The starting design is a 125-residue nanobody that sits against a largely helical face of its target, an anti-sigma factor antagonist from Streptomycetaceae, and holds it with the CDR2 and CDR3 loops. Every structure and every effect on binding described here is computed, and none is measured.

Target sequence: MSTLGINVSEAPPRTTIALTGELDLETCPQVTTVTDELRLRGTTLRVDLSGVTFIGSTSLNMLLSLRLRAEAEGGTLELTGLQHQAERVLALTGTRDLFRILPSVPPVAPGVVGACC

Starting nanobody: DVQLVESGGGLVNPGGSLRLSCAASGRTSSISLSGWFRQAPGKEREFVVAIFSTGITLDAVSLEGRFTISRDNAKNTVYLQINSLRPEDTAVYYCASADRHSGLPLSWEDLFDYWGQGTLVTVSS

Residues are numbered sequentially along each chain, with no antibody numbering scheme. In the binder's CDR2, Phe52, Thr54 and Ile56 cover a patch formed by target Leu92, Thr93 and Thr95, while binder Leu58 and Asp59 meet target Asn61. In CDR3, His101, Leu104, Pro105 and Leu111 gather around target Leu98. Binder Leu106 rests on target Glu71, and binder Trp108 lies over target Leu64 and Leu68. Each variant is made by mutating the best design so far, called the template, and is compared with it.

Consider L58V, in CDR2, where the leucine rests against target Leu60 and Asn61. Relative to the template, the predicted affinity is lowered. The variant cannot be placed reliably on the target, so its contacts are unknown. Valine is shorter than leucine and branches closer to the backbone, so it may fall short of the helix.

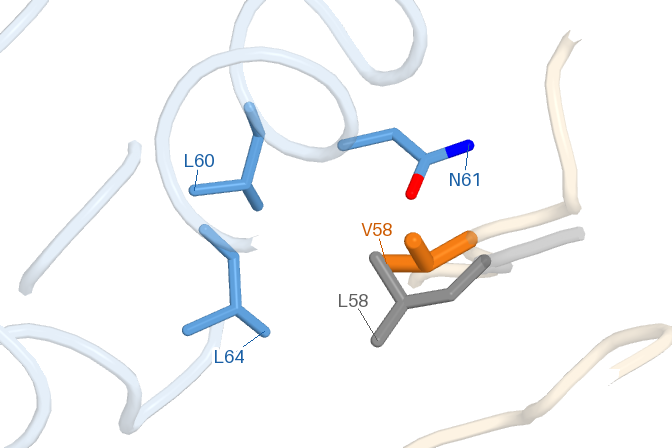
L58V beside target Leu60, Asn61 and Leu64, with the old side chain in gray, the new one in orange and the target's residues in blue. These views use one predicted model apiece and draw its polar contacts as dashes; some don't hold up in repeat predictions, and the text doesn't count them.

The next variant pairs L58I with L104I. Binder Leu58 touches target Leu60 and Asn61, and binder Leu104 lies against target Arg67, Leu98, Phe99 and Arg100. With these mutations, the binder is expected to bind less tightly. No dependable arrangement of the complex emerges. Isoleucine is as large as leucine, which suggests that shape matters at one or both sites.

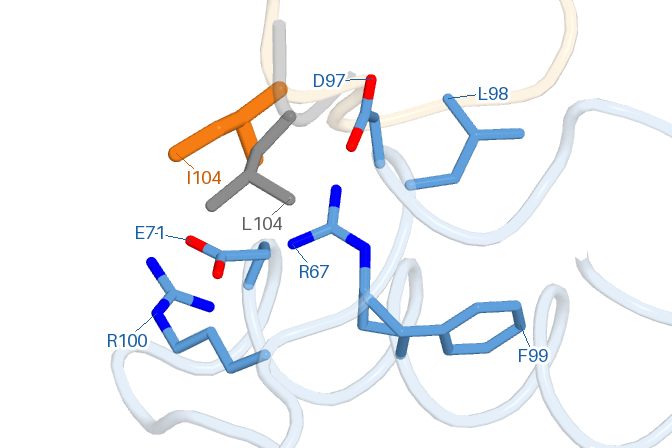
L104I, with the variant laid onto the template's pose, near target Arg67, Leu98, Phe99 and Arg100.

L104V and S107D both fall in CDR3, changing the leucine that meets target Arg67 and Leu98 through Arg100, and a serine that only grazes target Leu68. Predicted affinity after the pair is reduced, and the binder's position becomes uncertain. A shorter side chain at 104 or a charge close to a target leucine could each be responsible.

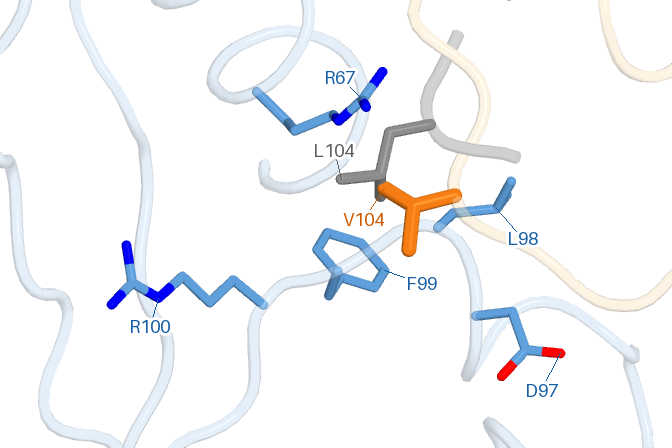
L104V with target Arg67, Asp97, Leu98, Phe99 and Arg100.

Take W108F, which trims the CDR3 ring lying across target Leu64 and Leu68. Compared with the template, the modelled affinity is lowered. The new contacts cannot be read with any confidence. The target leucines sit one helical turn apart, and tryptophan's broad indole plausibly spans them better than a phenyl ring can.

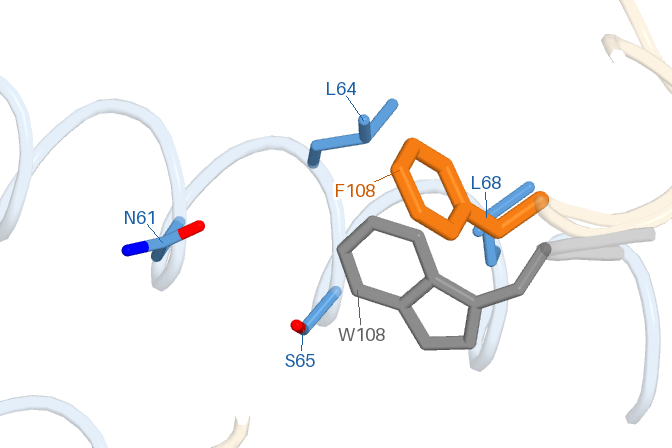
W108F, with the variant overlaid on the template's pose, beside target Asn61, Leu64, Ser65 and Leu68.

F52L replaces the CDR2 ring that leans on target Thr93 and Thr95. With leucine there, the binder is expected to bind less tightly. It finds no well-defined seat on the target. Leucine preserves the hydrophobic character, so the loss may reflect the reach or flat face of phenylalanine.

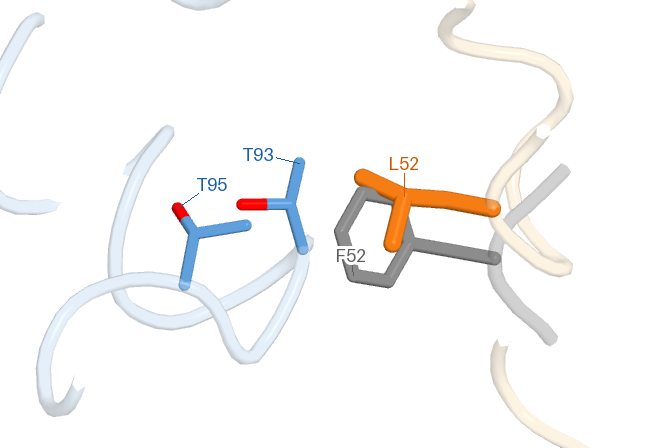
F52L next to target Thr93 and Thr95.

F52N exchanges the same ring, with its contacts to target Thr93 and Thr95, for a small amide. Computed affinity after this mutation is reduced, and the placement is again unreliable. Asparagine can in principle hydrogen-bond to threonine, but both substitutions at 52 suggest that this spot prefers a large nonpolar ring.

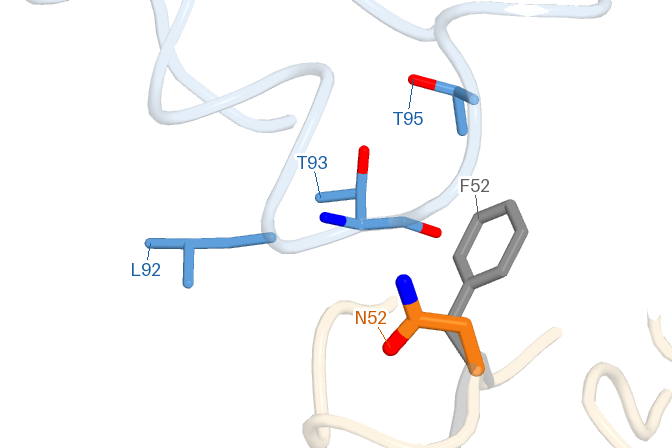
F52N, with the variant laid onto the template's pose, near target Leu92, Thr93 and Thr95.

Now consider D59F. This CDR2 aspartate hydrogen-bonds to target Asn61 through both its backbone and its side chain. Relative to the template, the predicted affinity is raised. Phe59 keeps the backbone bond and gives up the side-chain one, while binder Ile56 gains a contact with target Ser57. The loop may settle a little differently, though the contacts do not clearly explain the gain. D59F is carried forward.

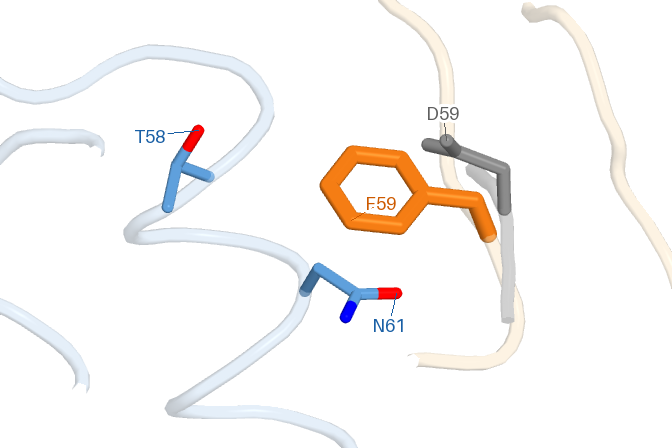
D59F beside target Thr58 and Asn61.

L104F puts a ring in place of the leucine that, in this template, touches target Arg67, Leu98 and Phe99. With this mutation, the binder is expected to bind less tightly. The modelled complex is too uncertain to show where the ring goes. Every variant altering Leu104 so far has lost ground, perhaps because leucine's shape suits the site, but only this one tests the position alone.

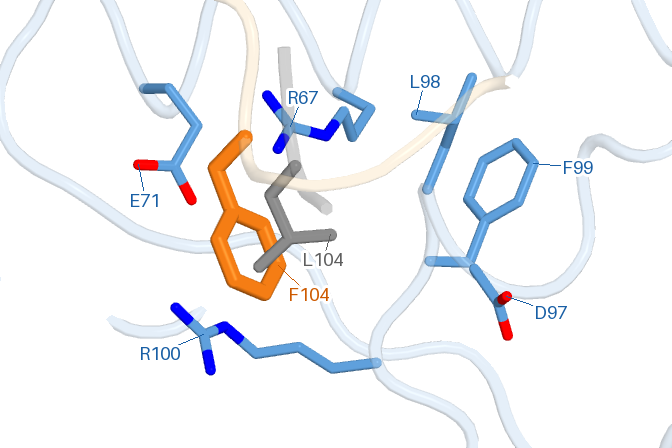
L104F among target Arg67, Glu71, Leu98 and Phe99.

I56F enlarges the CDR2 residue that touches target Ser57 and Thr93. Predicted affinity after the mutation is greatly improved. Phe56 keeps those partners and also reaches target Leu60 and Thr95. Nearby, binder Thr54 now presses against target Thr93 and hydrogen-bonds to its backbone, while binder Leu104 loses target Arg67. The ring probably fills space between the helix bearing target Ser57 and the one bearing Thr93. This variant becomes the template.

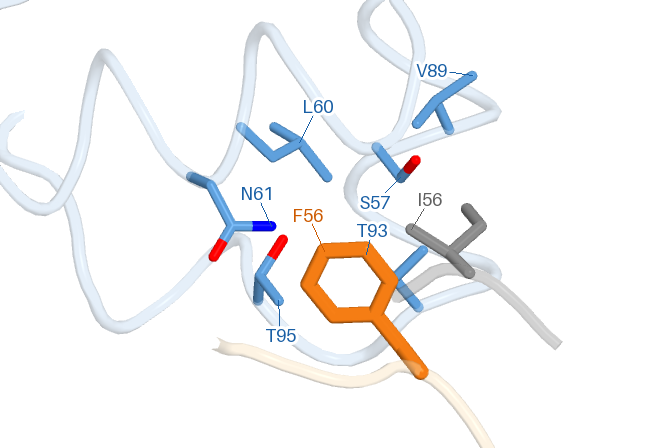
I56F with target Ser57, Leu60, Val89, Thr93 and Thr95.

Consider T54N, at the threonine that lies against target Thr93 and bonds to its backbone. Against the template, the computed affinity is lowered. Asn54 bonds to the backbone of target Leu92 instead, and its packing against Thr93 is gone. Binder Phe56 trades target Thr95 for Gly56, and binder Leu58 picks up target Asn61. A hydrogen bond alone seems not to replace the close fit of a branched side chain.

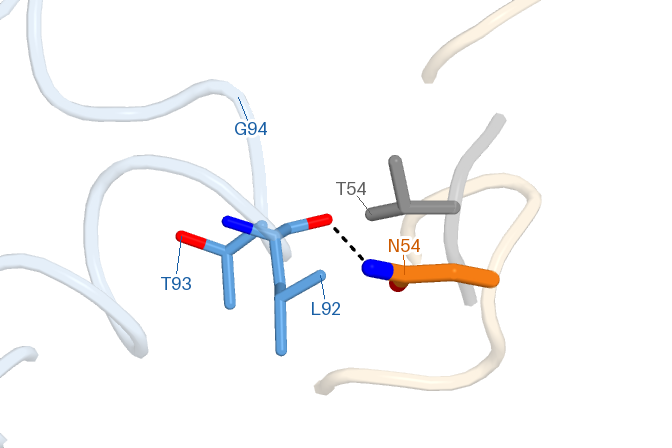
T54N beside target Leu92, Thr93 and Gly94.

T54V comes together with F59D, which restores the original aspartate. In the template, Thr54 touches and hydrogen-bonds to target Thr93, while Phe59 rests on target Asn61 and bonds to it through the binder's backbone. With both mutations, the binder is expected to bind more tightly. Val54 nestles against target Leu92 and Thr93, and Asp59 recovers its side-chain bond to Asn61. Binder Phe52 gains target Leu60 and Thr93, while binder Phe56 gains target Gly56 and leaves Leu60 and Thr95. Binder Leu104 loses target Leu98.

Valine has threonine's shape with a methyl in place of the hydroxyl, which plausibly suits the neighboring target leucine. Neither mutation is isolated here, however, and phenylalanine was favored over aspartate at 59 in an earlier background. Both mutations pass into the template.

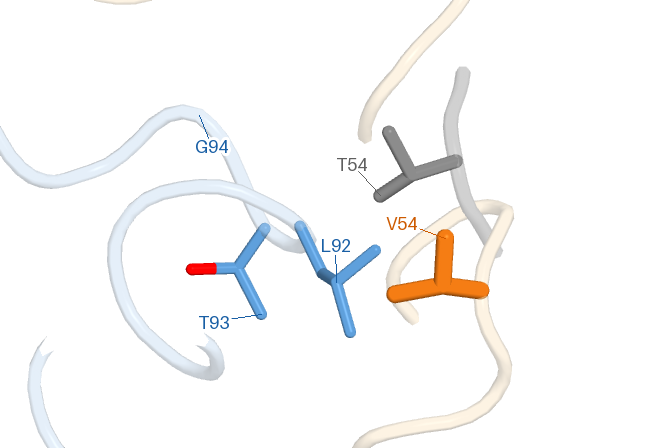
T54V beside target Leu92, Thr93 and Gly94.

T57V and S107Y change one residue in each loop. Binder Thr57 hydrogen-bonds through its backbone to target Ser57, and binder Ser107 just brushes target Leu68. Modelled affinity after the pair is reduced. Val57 retains the backbone bond and Tyr107 still makes only glancing contact, so the contacts leave the loss unexplained.

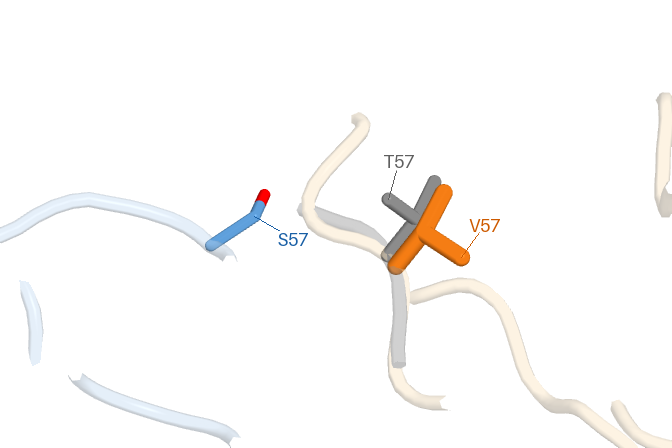
T57V next to target Ser57.

Take F56L, at the ring that now sits against target Gly56, Ser57, Val89 and Thr93. Relative to the template, the predicted affinity is sharply lowered. Leu56 holds on to target Ser57 and Thr93 but misses Gly56 and Val89. Its footprint matches that of the earlier isoleucine, supporting the idea that these aliphatic side chains are too small to fill the site.

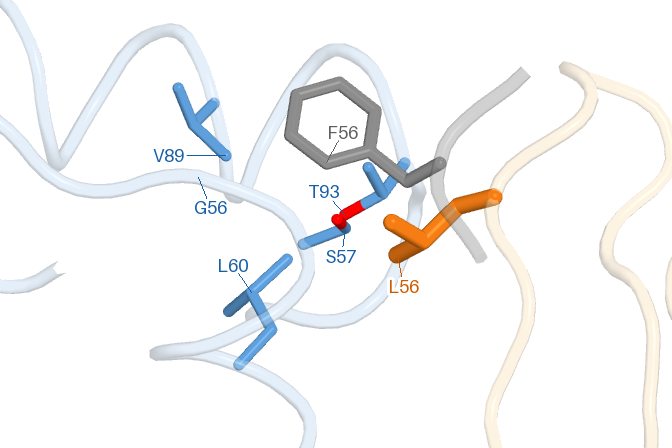
F56L with target Gly56, Ser57, Leu60, Val89 and Thr93.

V54I and W108Y alter the valine on target Leu92 and Thr93 and the tryptophan on target Leu64, Ser65 and Leu68. With these mutations, the binder is expected to bind far less tightly. Ile54 keeps the same partners. Tyr108 hydrogen-bonds to target Ser65 and stays on Leu68 but no longer covers Leu64. The smaller ring is the likelier cause, given the result for W108F, although extra bulk at 54 may contribute.

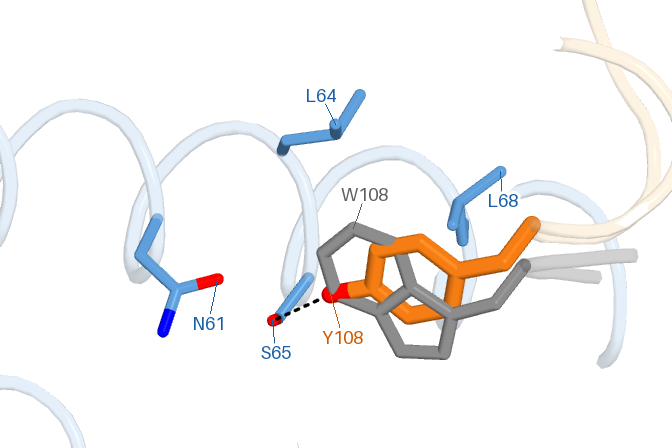
W108Y beside target Asn61, Leu64, Ser65 and Leu68.

L58G removes the side chain resting on target Asn61 and Leu64, and the accompanying L104P replaces one that by now only skims target Arg67 and Glu71. Predicted affinity after these mutations is greatly reduced, and the binder shifts on the target. Gly58 scarcely reaches target Ser57, and Pro104 has no consistent partner. The backbone bonds from binder Thr57 and Asp59 disappear, as does the contact of Val54 with target Leu92. Instead, the backbone of binder Ala50 bonds to target Asn61, and Trp108 touches Asn61 and bonds to target Ser65. Glycine loosens a backbone and proline constrains it, so either could have reshaped its loop.

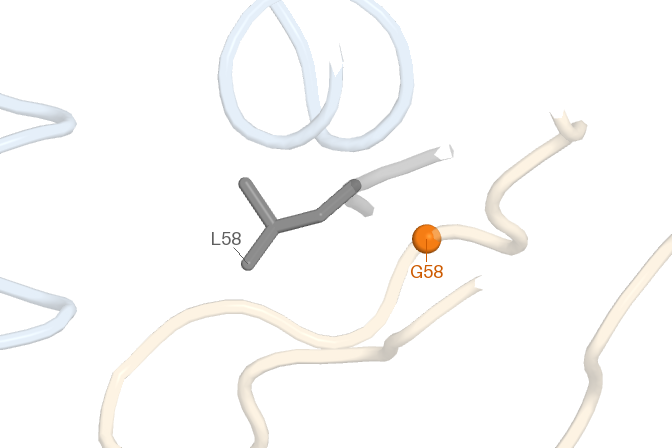
L58G, with the old binder laid onto the new pose and no target residue near enough to be drawn.

Consider F56H, which puts a smaller, polar ring where phenylalanine meets target Gly56, Ser57, Val89 and Thr93. Compared with the template, the computed affinity is much lower. His56 touches target Ser57, Leu60 and Thr93 but not Gly56 or Val89. Binder Phe52 loses target Leu60, and the backbone bonds from binder Thr57 and Asp59 are lost, although Leu104 gains target Phe99. Being aromatic appears to be insufficient here without phenylalanine's size and nonpolar surface.

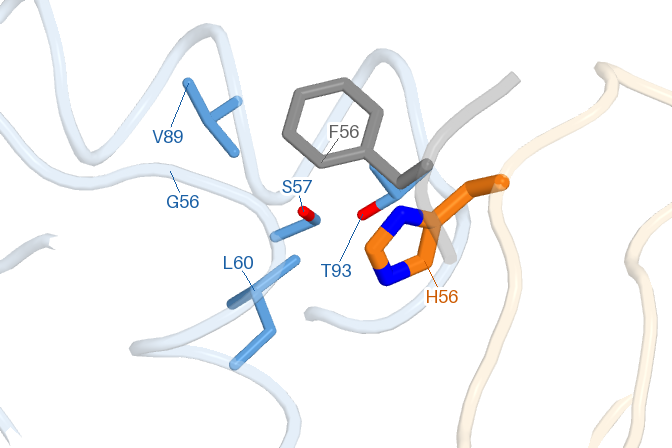
F56H with target Gly56, Ser57, Leu60, Val89 and Thr93.

L58Q places an amide where leucine lies against target Asn61 and Leu64. With glutamine there, the binder is expected to bind much more weakly. No trustworthy binding geometry is found. Burying a polar group beside target Leu64 is probably costly, and the earlier valine result suggests that this position needs leucine's reach as well as its hydrophobicity.

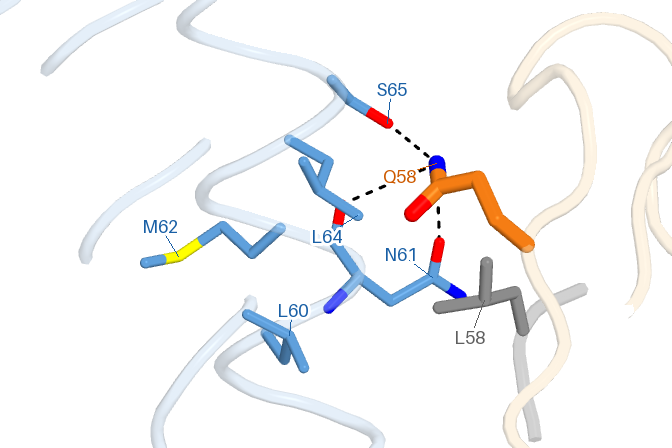
L58Q near target Leu60, Asn61, Leu64 and Ser65.

H101L changes the CDR3 histidine that rests on target Leu98. Predicted affinity after this mutation is greatly improved. Leu101 contacts target Gly94 as well as Leu98, and the binder's Arg100 forms a salt bridge with target Asp97. Binder Leu104 settles against target Glu71, while the backbone of binder Pro105 gives up its bond to target Arg67. Leucine likely matches this nonpolar spot better than histidine and may help position the adjacent arginine. The mutation is kept.

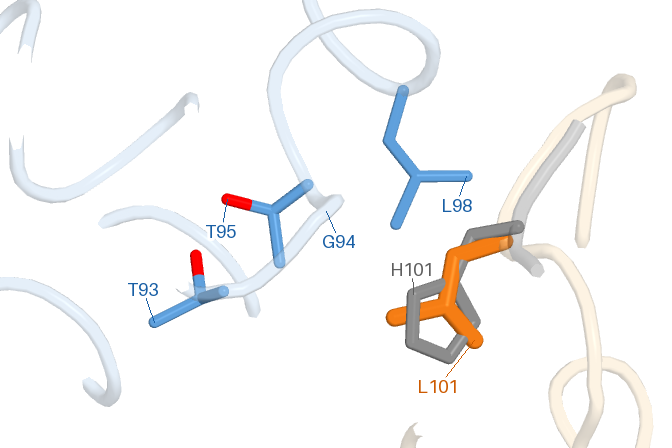
H101L beside target Thr93, Gly94, Thr95 and Leu98.

This last variant is the best design overall. It differs from the start by T54V, I56F and H101L, with position 59 back at aspartate. Its interface is modelled with confidence, and it is predicted to bind far more tightly than the starting nanobody.

Final sequence: DVQLVESGGGLVNPGGSLRLSCAASGRTSSISLSGWFRQAPGKEREFVVAIFSVGFTLDAVSLEGRFTISRDNAKNTVYLQINSLRPEDTAVYYCASADRLSGLPLSWEDLFDYWGQGTLVTVSS

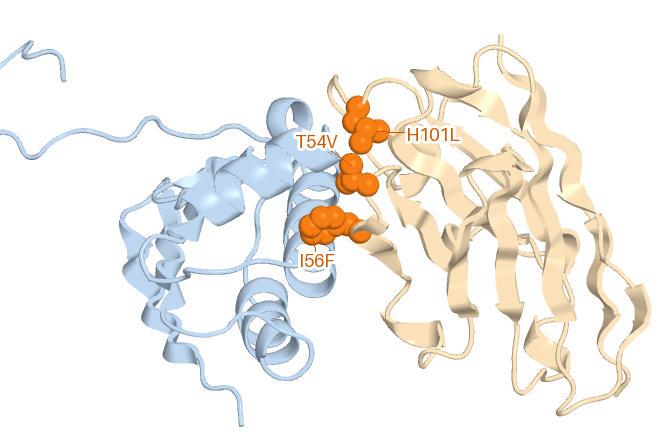
The whole final complex, with the target in pale blue, the binder in pale orange and the side chains changed by T54V, I56F and H101L as orange spheres.

For this target, the predictions favor closely fitted nonpolar side chains on both loops. In CDR2, that means phenylalanine at 56 reaching from target Gly56 and Ser57 to Val89 and Thr93, phenylalanine at 52 over target Leu60, Thr93 and Thr95, and leucine at 58 against target Asn61 and Leu64. A small branched residue such as valine appears to suit 54. The binder's backbone at 57 and 59 hydrogen-bonds to target Ser57 and Asn61, while the best side chain at 59 remains unsettled. In CDR3, the predictions favor tryptophan at 108 across target Leu64 and Leu68, and leucine at 101 joining Pro105 and Leu111 around target Leu98, with the binder's Arg100 paired to target Asp97.

They argue against shrinking the rings at binder positions 52, 56 and 108, and against polar replacements at 52, 56 and 58 or asparagine at 54. Leucine is also the safest choice at 58 and 104, since every variant that replaces either is predicted to bind less tightly, though most of the evidence at 104 comes from paired mutations.